# Ranking nanobody mutants against acireductone dioxygenase

The target is acireductone dioxygenase: MDNIFDLDSMLLELNKKGNSSCSLDVLHNNSFEVGVLRLNPGQKDTQGPHSEDELYFVMEGKGLINILEKNHEIRKGSCIFVPSKTKHYFHGNKERLVVLYVFNVSKS

The starting nanobody, numbered sequentially along its chain: QLQLVESGGGLVQAGGSMRLSCAASRNFDSNISGWHRQAPGKQRELVAKIGEIFTFYADSVKGRFTISRDNTKNTVYLQMNSLKVEDTAVYYCAARDLRTRKTYWGQGTQVTVSS

Predicted starting complex, target first:
Amino acid sequence: MDNIFDLDSMLLELNKKGNSSCSLDVLHNNSFEVGVLRLNPGQKDTQGPHSEDELYFVMEGKGLINILEKNHEIRKGSCIFVPSKTKHYFHGNKERLVVLYVFNVSKS
Amino acid sequence: QLQLVESGGGLVQAGGSMRLSCAASRNFDSNISGWHRQAPGKQRELVAKIGEIFTFYADSVKGRFTISRDNTKNTVYLQMNSLKVEDTAVYYCAARDLRTRKTYWGQGTQVTVSS
């Protein structure tokens, strides 16, 4: 397991899954799960609510995140906190959107 | 709905080996699967996880347990070697669908390690 993660390498691995895949997990331990979400224009973020609190870091692009039926503008440098069990999804990007995600791991 | 079914549990002597299997009822776009366990009177704990480019093991099982996946069979395995009495627990398979982020759980399989 690597201690240092390179964004370009993560995107290369995600691209190997094919253009329809939007996410790749790169780390999971007792404390948190880390991965990358890449949305090309027109790709749908199909995630639903989940039991973990989550932080997102927008690494590339701009667009919208919908949180509980309200849209928020986001761009490179945006940091987004989404509480557990909160419905949300990214959309509205006209170019590639790349977001790192981190969420804590529940013990059960 | 996706269903996960564990198998392979049972009784084994300390120092022995056992292999658990977790079969999914259908193929899905999940890149994280794992094993948790719950010993009597204790909270459920993560044992091992496998993603596309990583594996994770709890410190208590490192070097003794190996997680693997056979995507052609939609099955995740936990090879448990050098078993100890403290490994006695109900073992649960879990899988996360990366597209929906929904987590699915199996019903569990009992592993009992006797001294």
């Amino acid at each position: 397991m690597d201690n240092i993660f390179d964004l370009d390498s993560m995107l290369l691995e995600l691209n190997k899954k094919g253009n329809s895949s939007c996410s790749l997990d790169v780390l999971h331990n007792n404390s948190f799960e880390v991965g990358v979400l890449r949305l090309n224009p027109g790709q749908k973020d199909t995630q639903g609510p989940h039991s973990e609190d989550e932080l997102y870091f927008v690494m590339e692009g701009k667009g919208l995140i919908n949180i509980l039926e309200k849209n928020h503008e986001i761009r490179k440098g945006s940091c987004i906190f989404v509480p557990s069990k909160t419905k949300h999804y990214f959309h509205g990007n006209k170019e590639r959107l790349v977001v790192l995600y981190v969420f804590n791991v529940s013990k059960s | 709905q996706l269903q996960l079914v564990e198998s392979g549990g049972g009784l084994v002597q300390a120092g022995g080996s056992m292999r658990l299997s977790c079969a999914a009822s259908r193929n899905f776009d999940s890149n994280i699967s794992g094993w948790h366990r719950q010993a009597p009177g204790k909270q459920r704990e993560l044992v091992a996880k496998i993603g596309e480019i990583f594996t994770f093991y709890a410190d208590s099982v490192k070097g003794r347990f190996t997680i693997s996946r056979d995507n052609t069979k939609n099955t995740v395995y936990l090879q448990m070697n050098s078993l100890k009495v403290e490994d006695t627990a109900v073992y649960y398979c879990a899988a996360r669908d990366l597209r929906t982020r929904k987590t699915y759980w199996g019903q569990g399989t009992q592993v009992t390690v006797s001294s």

Every structure here is a computed model, and every effect on binding is predicted from those models rather than measured.

## 1. Positions 31 and 54

Q: What happens on mutating the binder's asparagine 31 to aspartate and phenylalanine 54 to leucine? Asn31 in CDR1 has no lasting partner, while Phe54 in CDR2 rests against target Asp25, Val26 and His28.

A: The mutant ranks about the same, so the starting design remains the incumbent. Asp31 stays unengaged. Leu54 touches target Met1, Val26 and Leu27 and makes a backbone hydrogen bond with His28, which may offset losing the ring.

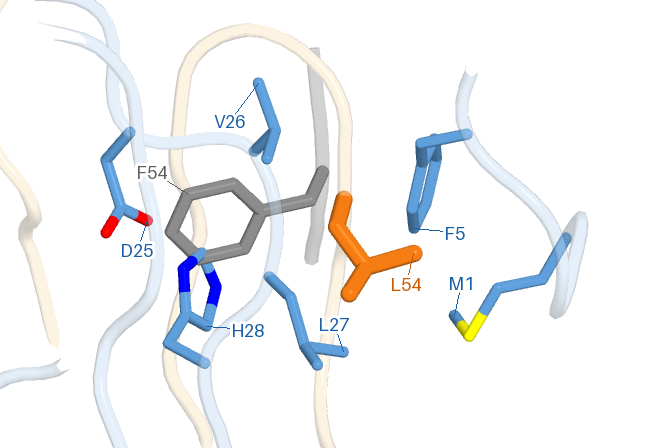
Phenylalanine 54 (gray) to leucine (orange), with target residues including Val26, Leu27 and His28 in blue. These views use one predicted model apiece and draw its polar contacts as dashes; the text goes by what most predictions agree on, which may be fewer bonds.

## 2. Positions 56 and 96

Q: What about phenylalanine 56 to glutamine with arginine 96 to tryptophan? Phe56 in CDR2 lies against target His28, Asn29 and Asn30. Arg96 in CDR3 forms salt bridges with target Glu33 and Glu52 and touches Phe103.

A: The pair is predicted to weaken binding. No reliable bound arrangement emerges. Tryptophan cannot pair its charge with glutamates as arginine does, since it is neutral, but either mutation could be responsible.

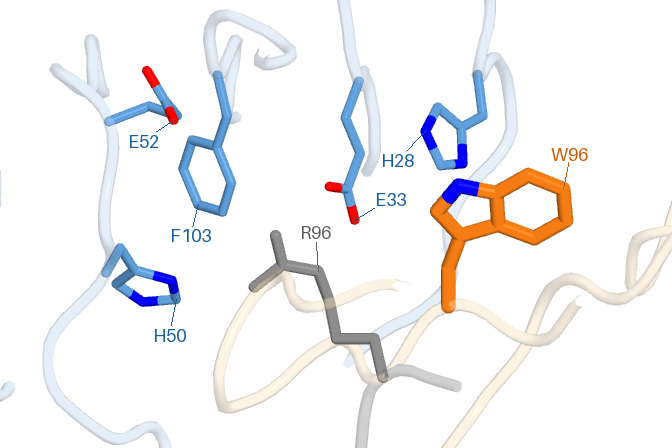
Arginine 96 to tryptophan, with target Glu33, Glu52 and Phe103.

## 3. Position 53

Q: Ile53 in CDR2 touches Val26 on a target strand. How does isoleucine 53 to asparagine fare?

A: It ranks lower. The new contacts are uncertain, but a polar amide is probably a poor substitute for a hydrocarbon side chain beside valine.

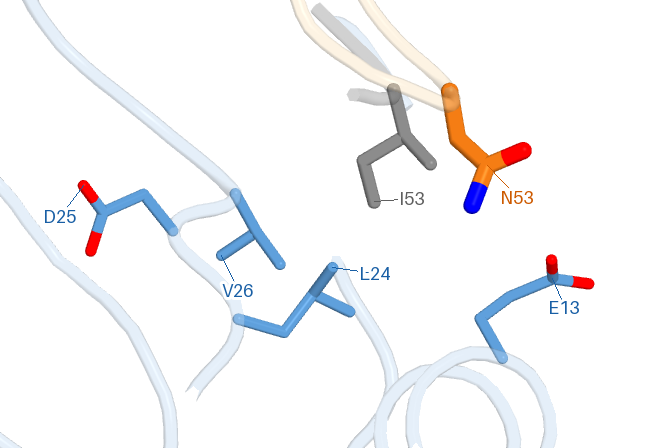
Isoleucine 53 to asparagine, with target Leu24 and Val26.

## 4. Positions 32 and 96

Q: Ile32 in CDR1 leans on target Asp25, and the binder's Arg96 pairs with target Glu33 and Glu52. What follows from isoleucine 32 to leucine with arginine 96 to tyrosine?

A: This mutant is expected to be a weaker binder, and it cannot be placed with confidence. The lost positive charge is a plausible cause, though the reshaped side chain at 32 may contribute.

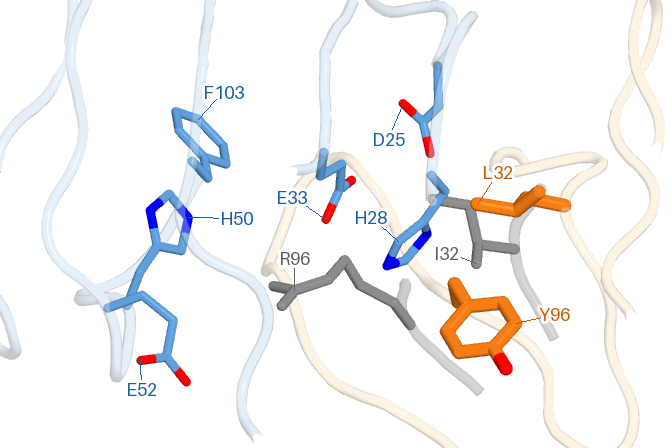
Arginine 96 to tyrosine and isoleucine 32 to leucine, with target Asp25, Glu33 and Glu52.

## 5. Positions 56 and 101

Q: Arg101 in CDR3 hydrogen-bonds to target Gln47 and Tyr56, pairs with Glu54 and touches Phe103. The binder's Phe56 covers target His28 through Asn30. What do phenylalanine 56 to leucine and arginine 101 to isoleucine do?

A: The modelled interaction gets weaker, and its geometry is unresolved. Isoleucine offers neither charge nor side-chain hydrogen bonds, and leucine lacks a flat ring, so both may cost something.

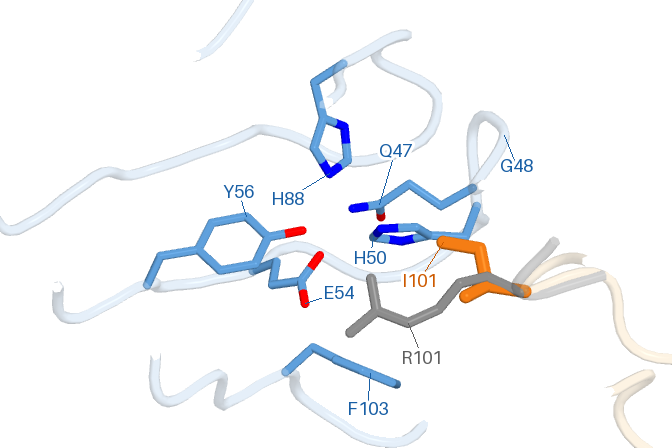
Arginine 101 to isoleucine, overlaid on the earlier design's pose, with target Gln47, Glu54 and Tyr56.

## 6. Positions 56 and 101

Q: Starting from those same contacts, how do phenylalanine 56 to tyrosine and arginine 101 to glutamate compare with the incumbent?

A: The pair ranks lower, without a dependable model of the complex. Tyrosine keeps the ring, but glutamate reverses the charge that faces target Glu54. Repulsion is a reasonable guess, although the two mutations are not separated.

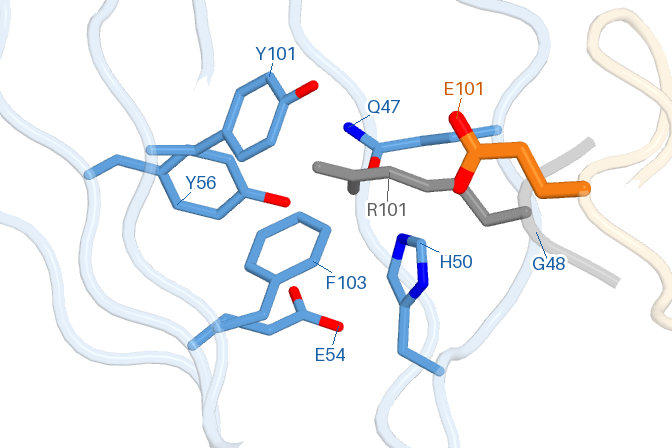
Arginine 101 to glutamate, with target Gln47, Glu54 and Tyr56.

## 7. Position 32

Q: The binder's Ile32 sits against target Asp25. What does isoleucine 32 to asparagine do?

A: It is predicted to strengthen binding, and this mutant becomes the incumbent. Asn32 keeps the contact with target Asp25 and adds a hydrogen bond to it. An amide can donate to a carboxylate, which likely suits this neighbour better than hydrocarbon does.

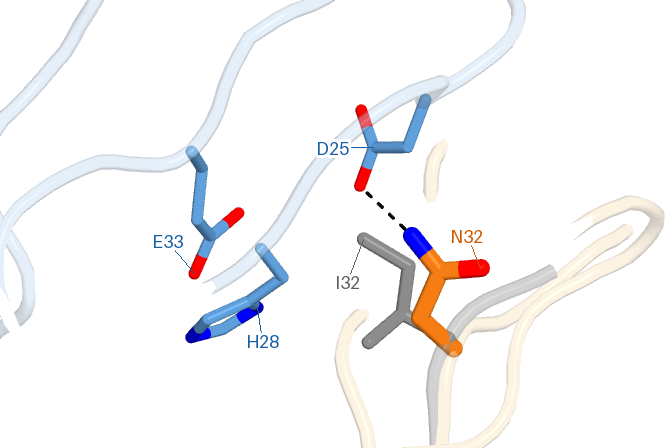
Isoleucine 32 to asparagine, with target Asp25, His28 and Glu33.

## 8. Position 96

Q: The binder's Arg96 reaches target Glu33, Glu52 and Phe103. What comes of arginine 96 to threonine alone?

A: The modelled interaction gets weaker. Thr96 finds no consistent partner, probably because it is short and neutral. The binder's Arg101 leaves target Glu54 for Asp25, Glu33 and Tyr101, and the binder's Thr100 loses its backbone bond to target Gly48, suggesting that the disturbance spreads along CDR3.

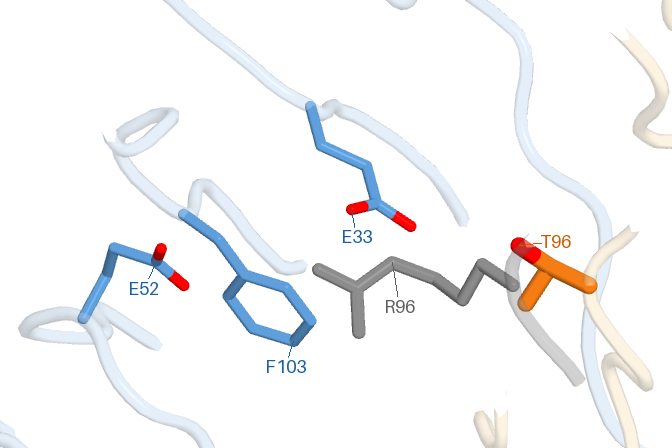
Arginine 96 to threonine, with target Glu33, Glu52 and Phe103.

## 9. Positions 49 and 100

Q: Lys49 in CDR2 touches target His28, and Thr100 in CDR3 bonds backbone to backbone with target Gly48. What about lysine 49 to tyrosine with threonine 100 to serine?

A: The mutant ranks far higher, and both mutations are carried forward. Tyr49 touches and hydrogen-bonds to target His28, while Ser100 keeps the backbone bond. The binder's Leu46, Phe54 and Arg101 gain contacts with target Asn30, Leu27 and Asp25, respectively, though its Asn32 releases target Asp25 and its Ile53 leaves target Val26. A better fit around His28 may explain the gain, but neither mutation can claim it alone.

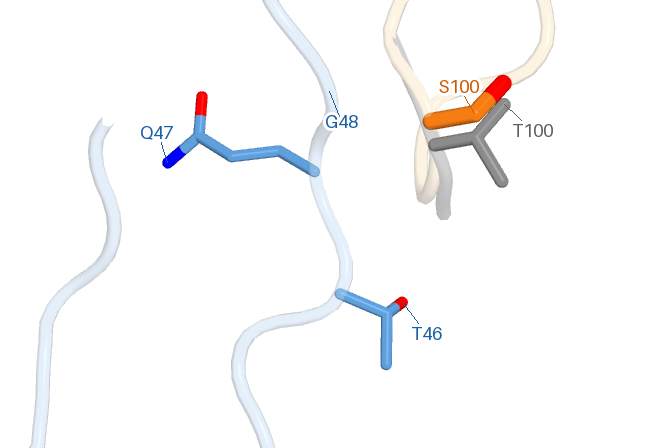
Threonine 100 to serine, with target Thr46, Gln47 and Gly48.

## 10. Position 101

Q: The binder's Arg101 now pairs with target Asp25 and Glu33, hydrogen-bonds to Ser23 and Tyr101, and touches His50 and Phe103. How does arginine 101 to serine fare?

A: It is expected to be a weaker binder. Ser101 reaches only target His50, with a hydrogen bond, and the binder's Leu98 picks up target Leu24. These apparently cannot replace a long cation's network in acidic surroundings.

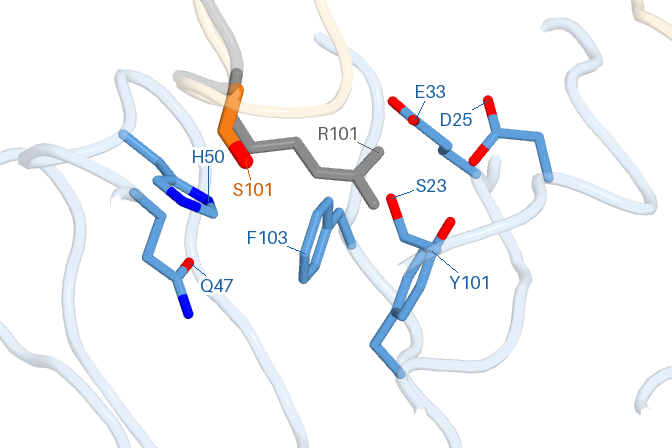
Arginine 101 to serine, with target Asp25, Glu33 and His50.

## 11. Position 96

Q: The incumbent's Arg96 still bridges target Glu33 and Glu52. What does arginine 96 to tryptophan do by itself?

A: It is predicted to weaken binding greatly. The binder's placement is uncertain, but the result suggests that aromatic bulk cannot stand in for charge between two carboxylates.

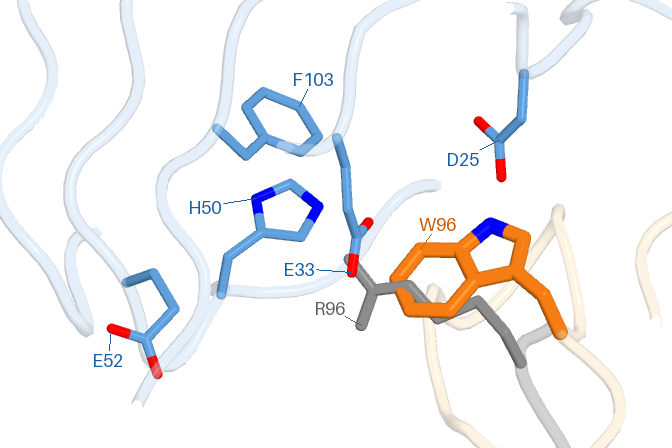
Arginine 96 to tryptophan, with target Glu33, His50 and Glu52.

## 12. Position 103

Q: Thr103 in CDR3 has no regular contact with the target. What follows from threonine 103 to tyrosine?

A: The modelled interaction gets stronger, giving a new incumbent. Tyr103 lies against target His28, probably thanks to the ring's reach. The binder's Leu98 and Arg101 gain hydrogen bonds to target Ser23 and Gln47, respectively, and both let go of Asp25. The binder's Tyr49 loses its hydrogen bond to target His28.

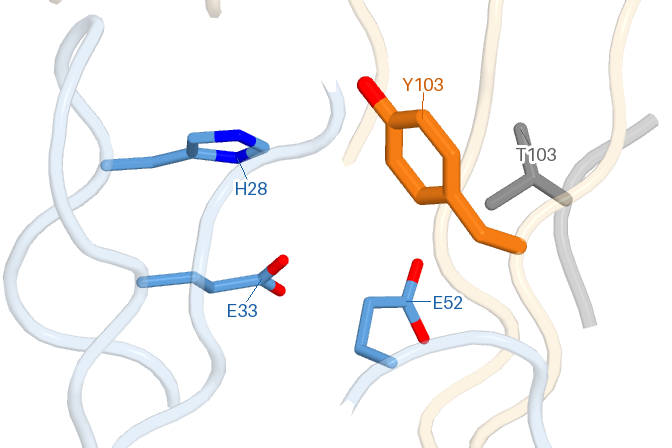
Threonine 103 to tyrosine, with target His28, Glu33 and Glu52.

## 13. Position 103

Q: With the binder's Tyr103 against target His28, what does tyrosine 103 to valine do?

A: It ranks lower. Val103 only grazes target Glu52, and the binder's Tyr49 gains a hydrogen bond to target Asp25. Valine is hydrophobic but seems too short to reach the histidine.

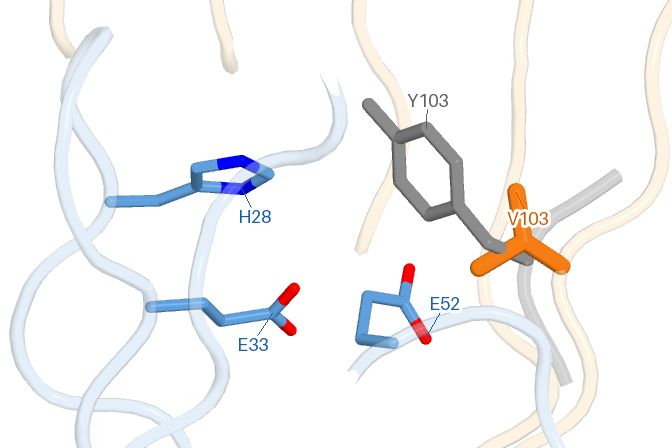
Tyrosine 103 to valine, with target His28 and Glu52.

## 14. Position 103

Q: And what of tyrosine 103 to lysine, replacing the same ring beside target His28?

A: This is predicted to weaken binding. Lys103 forms a salt bridge with target Glu33, and the binder's Tyr49 again bonds to target Asp25. The ring contact appears more valuable, perhaps because charged groups must shed water to pair.

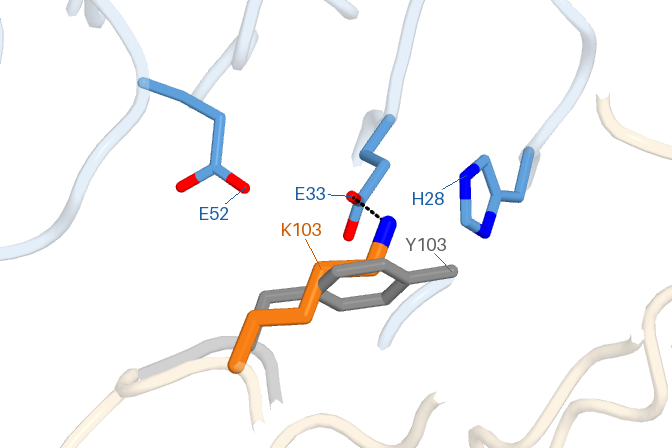
Tyrosine 103 to lysine, with target His28 and Glu33.

## 15. Position 56

Q: The binder's Phe56 now covers target His28 and Asn29. How does phenylalanine 56 to leucine fare alone?

A: The mutant is expected to be a far weaker binder. Leu56 touches target Met1 instead, and the binder's Leu98 loses its backbone bond to target Ser23. This site seems to need a broad aromatic face, beyond simple hydrophobicity.

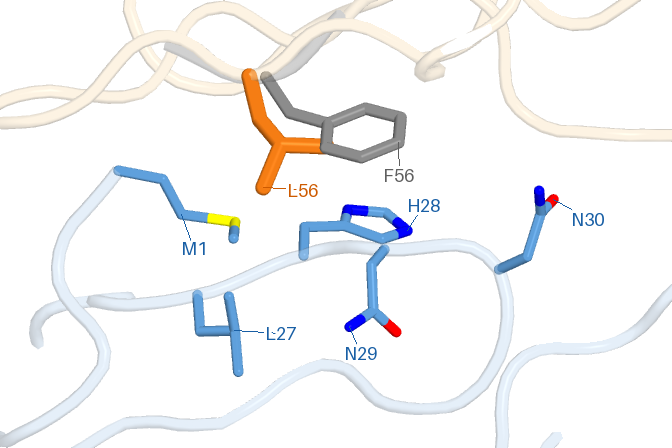
Phenylalanine 56 to leucine, with target Met1, His28 and Asn29.

## 16. Position 53

Q: The binder's Ile53 now rests against Glu13 on a target helix. What comes of isoleucine 53 to leucine?

A: Predicted binding is essentially unchanged, and the incumbent keeps isoleucine. Leu53 touches the same glutamate, suggesting that branching matters little when size and nonpolar character are preserved.

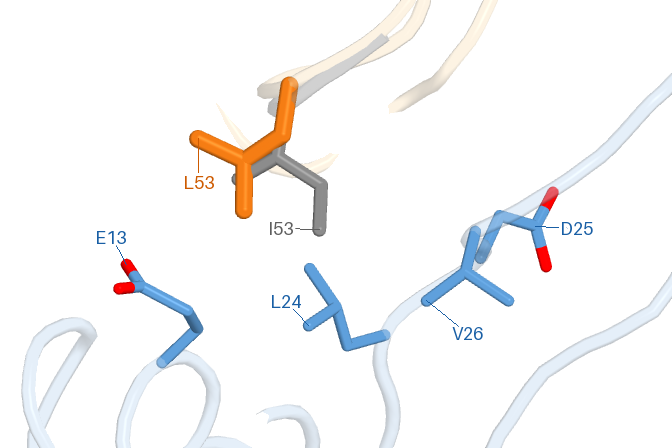
Isoleucine 53 to leucine, with target Glu13 and Leu24.

## 17. Position 52

Q: The binder's own Glu52, in CDR2, forms a salt bridge with target Lys17 and touches Leu24. What about glutamate 52 to histidine?

A: The modelled interaction gets much weaker. His52 keeps target Leu24 and hydrogen-bonds to Glu13. Target Lys17 pairs with the binder's Asp29 instead, while the binder's Phe54 loses target Asp25 and His28. The original salt bridge may hold CDR2 in position.

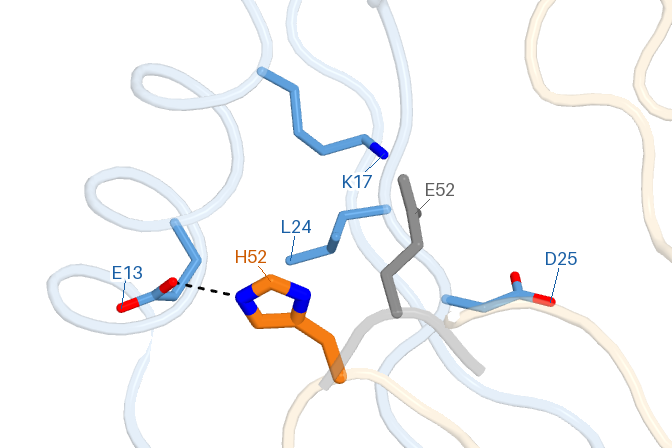
Glutamate 52 to histidine, with target Glu13, Lys17 and Leu24.

## 18. Position 96

Q: The binder's Arg96 touches target Phe103 while pairing with Glu33 and Glu52. What does arginine 96 to leucine do?

A: It ranks far lower and yields no trustworthy bound structure. Leucine could mimic part of arginine's hydrocarbon stem, but like every replacement tried here it lacks the charge, which is the likely common cause.

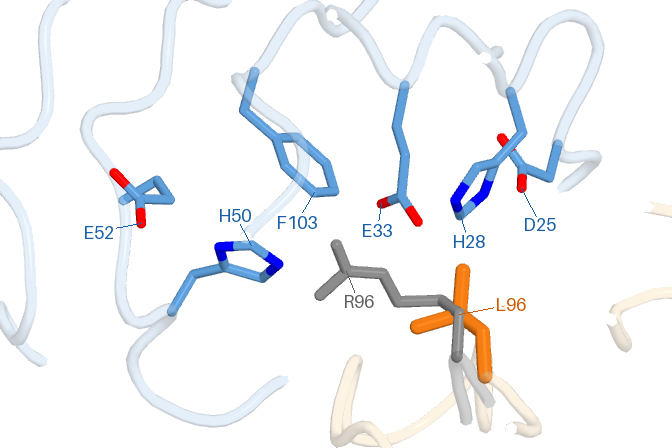
Arginine 96 to leucine, with target Glu33, Glu52 and Phe103.

## 19. Positions 32 and 100

Q: The binder's Asn32 now just brushes target Asp25, and its Ser100 bonds to the backbone of target Gly48. What follows from asparagine 32 to serine with serine 100 to threonine?

A: The pair is predicted to weaken binding. Both new residues keep the old contacts, so these do not explain the result. Elsewhere, the binder's Phe54 trades target Asp25 and His28 for Phe5, and its Leu98 loses target Ser23, while its Tyr49 and Ile53 gain contacts. Neither mutation can be singled out.

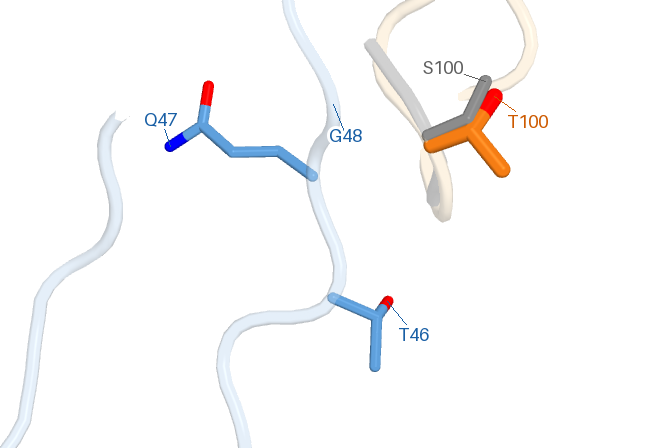
Serine 100 to threonine, with target Thr46, Gln47 and Gly48.

## What the predictions favor

The best design overall is mutant 12, which ranks far higher than the start. It carries isoleucine 32 to asparagine, lysine 49 to tyrosine, threonine 100 to serine and threonine 103 to tyrosine.

Its sequence: QLQLVESGGGLVQAGGSMRLSCAASRNFDSNNSGWHRQAPGKQRELVAYIGEIFTFYADSVKGRFTISRDNTKNTVYLQMNSLKVEDTAVYYCAARDLRSRKYYWGQGTQVTVSS

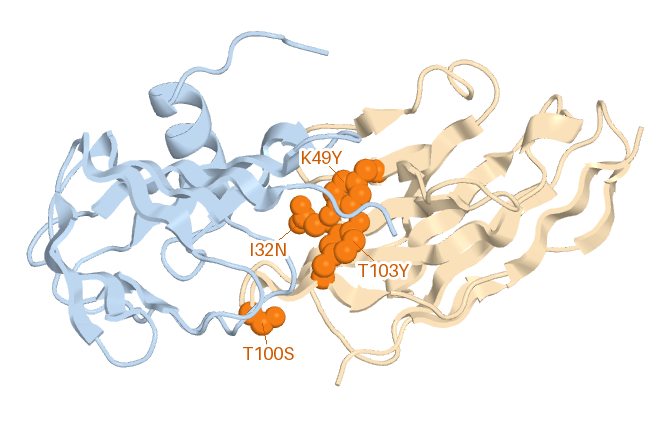
The final complex, with the target pale blue, the binder pale orange and side chains that differ from the start as orange spheres.

The predictions favor complementary charges: binder Arg96 facing target Glu33 and Glu52, binder Arg101 among target Gln47, Glu54 and Tyr56, and binder Glu52 opposite target Lys17. They also favor aromatic rings around target His28, most clearly the binder's Phe56 and Tyr103. Its Tyr49 is supported only jointly with Ser100, whose backbone meets target Gly48. Asparagine is preferred to isoleucine at binder position 32, and leucine appears tolerated at 53 and, in a paired mutant, at 54.

In the binder, the models argue against removing either arginine, replacing Glu52 with histidine, putting asparagine at 53, or exchanging the rings at 56 and 103 for nonaromatic side chains, even when the exchange brings a new salt bridge.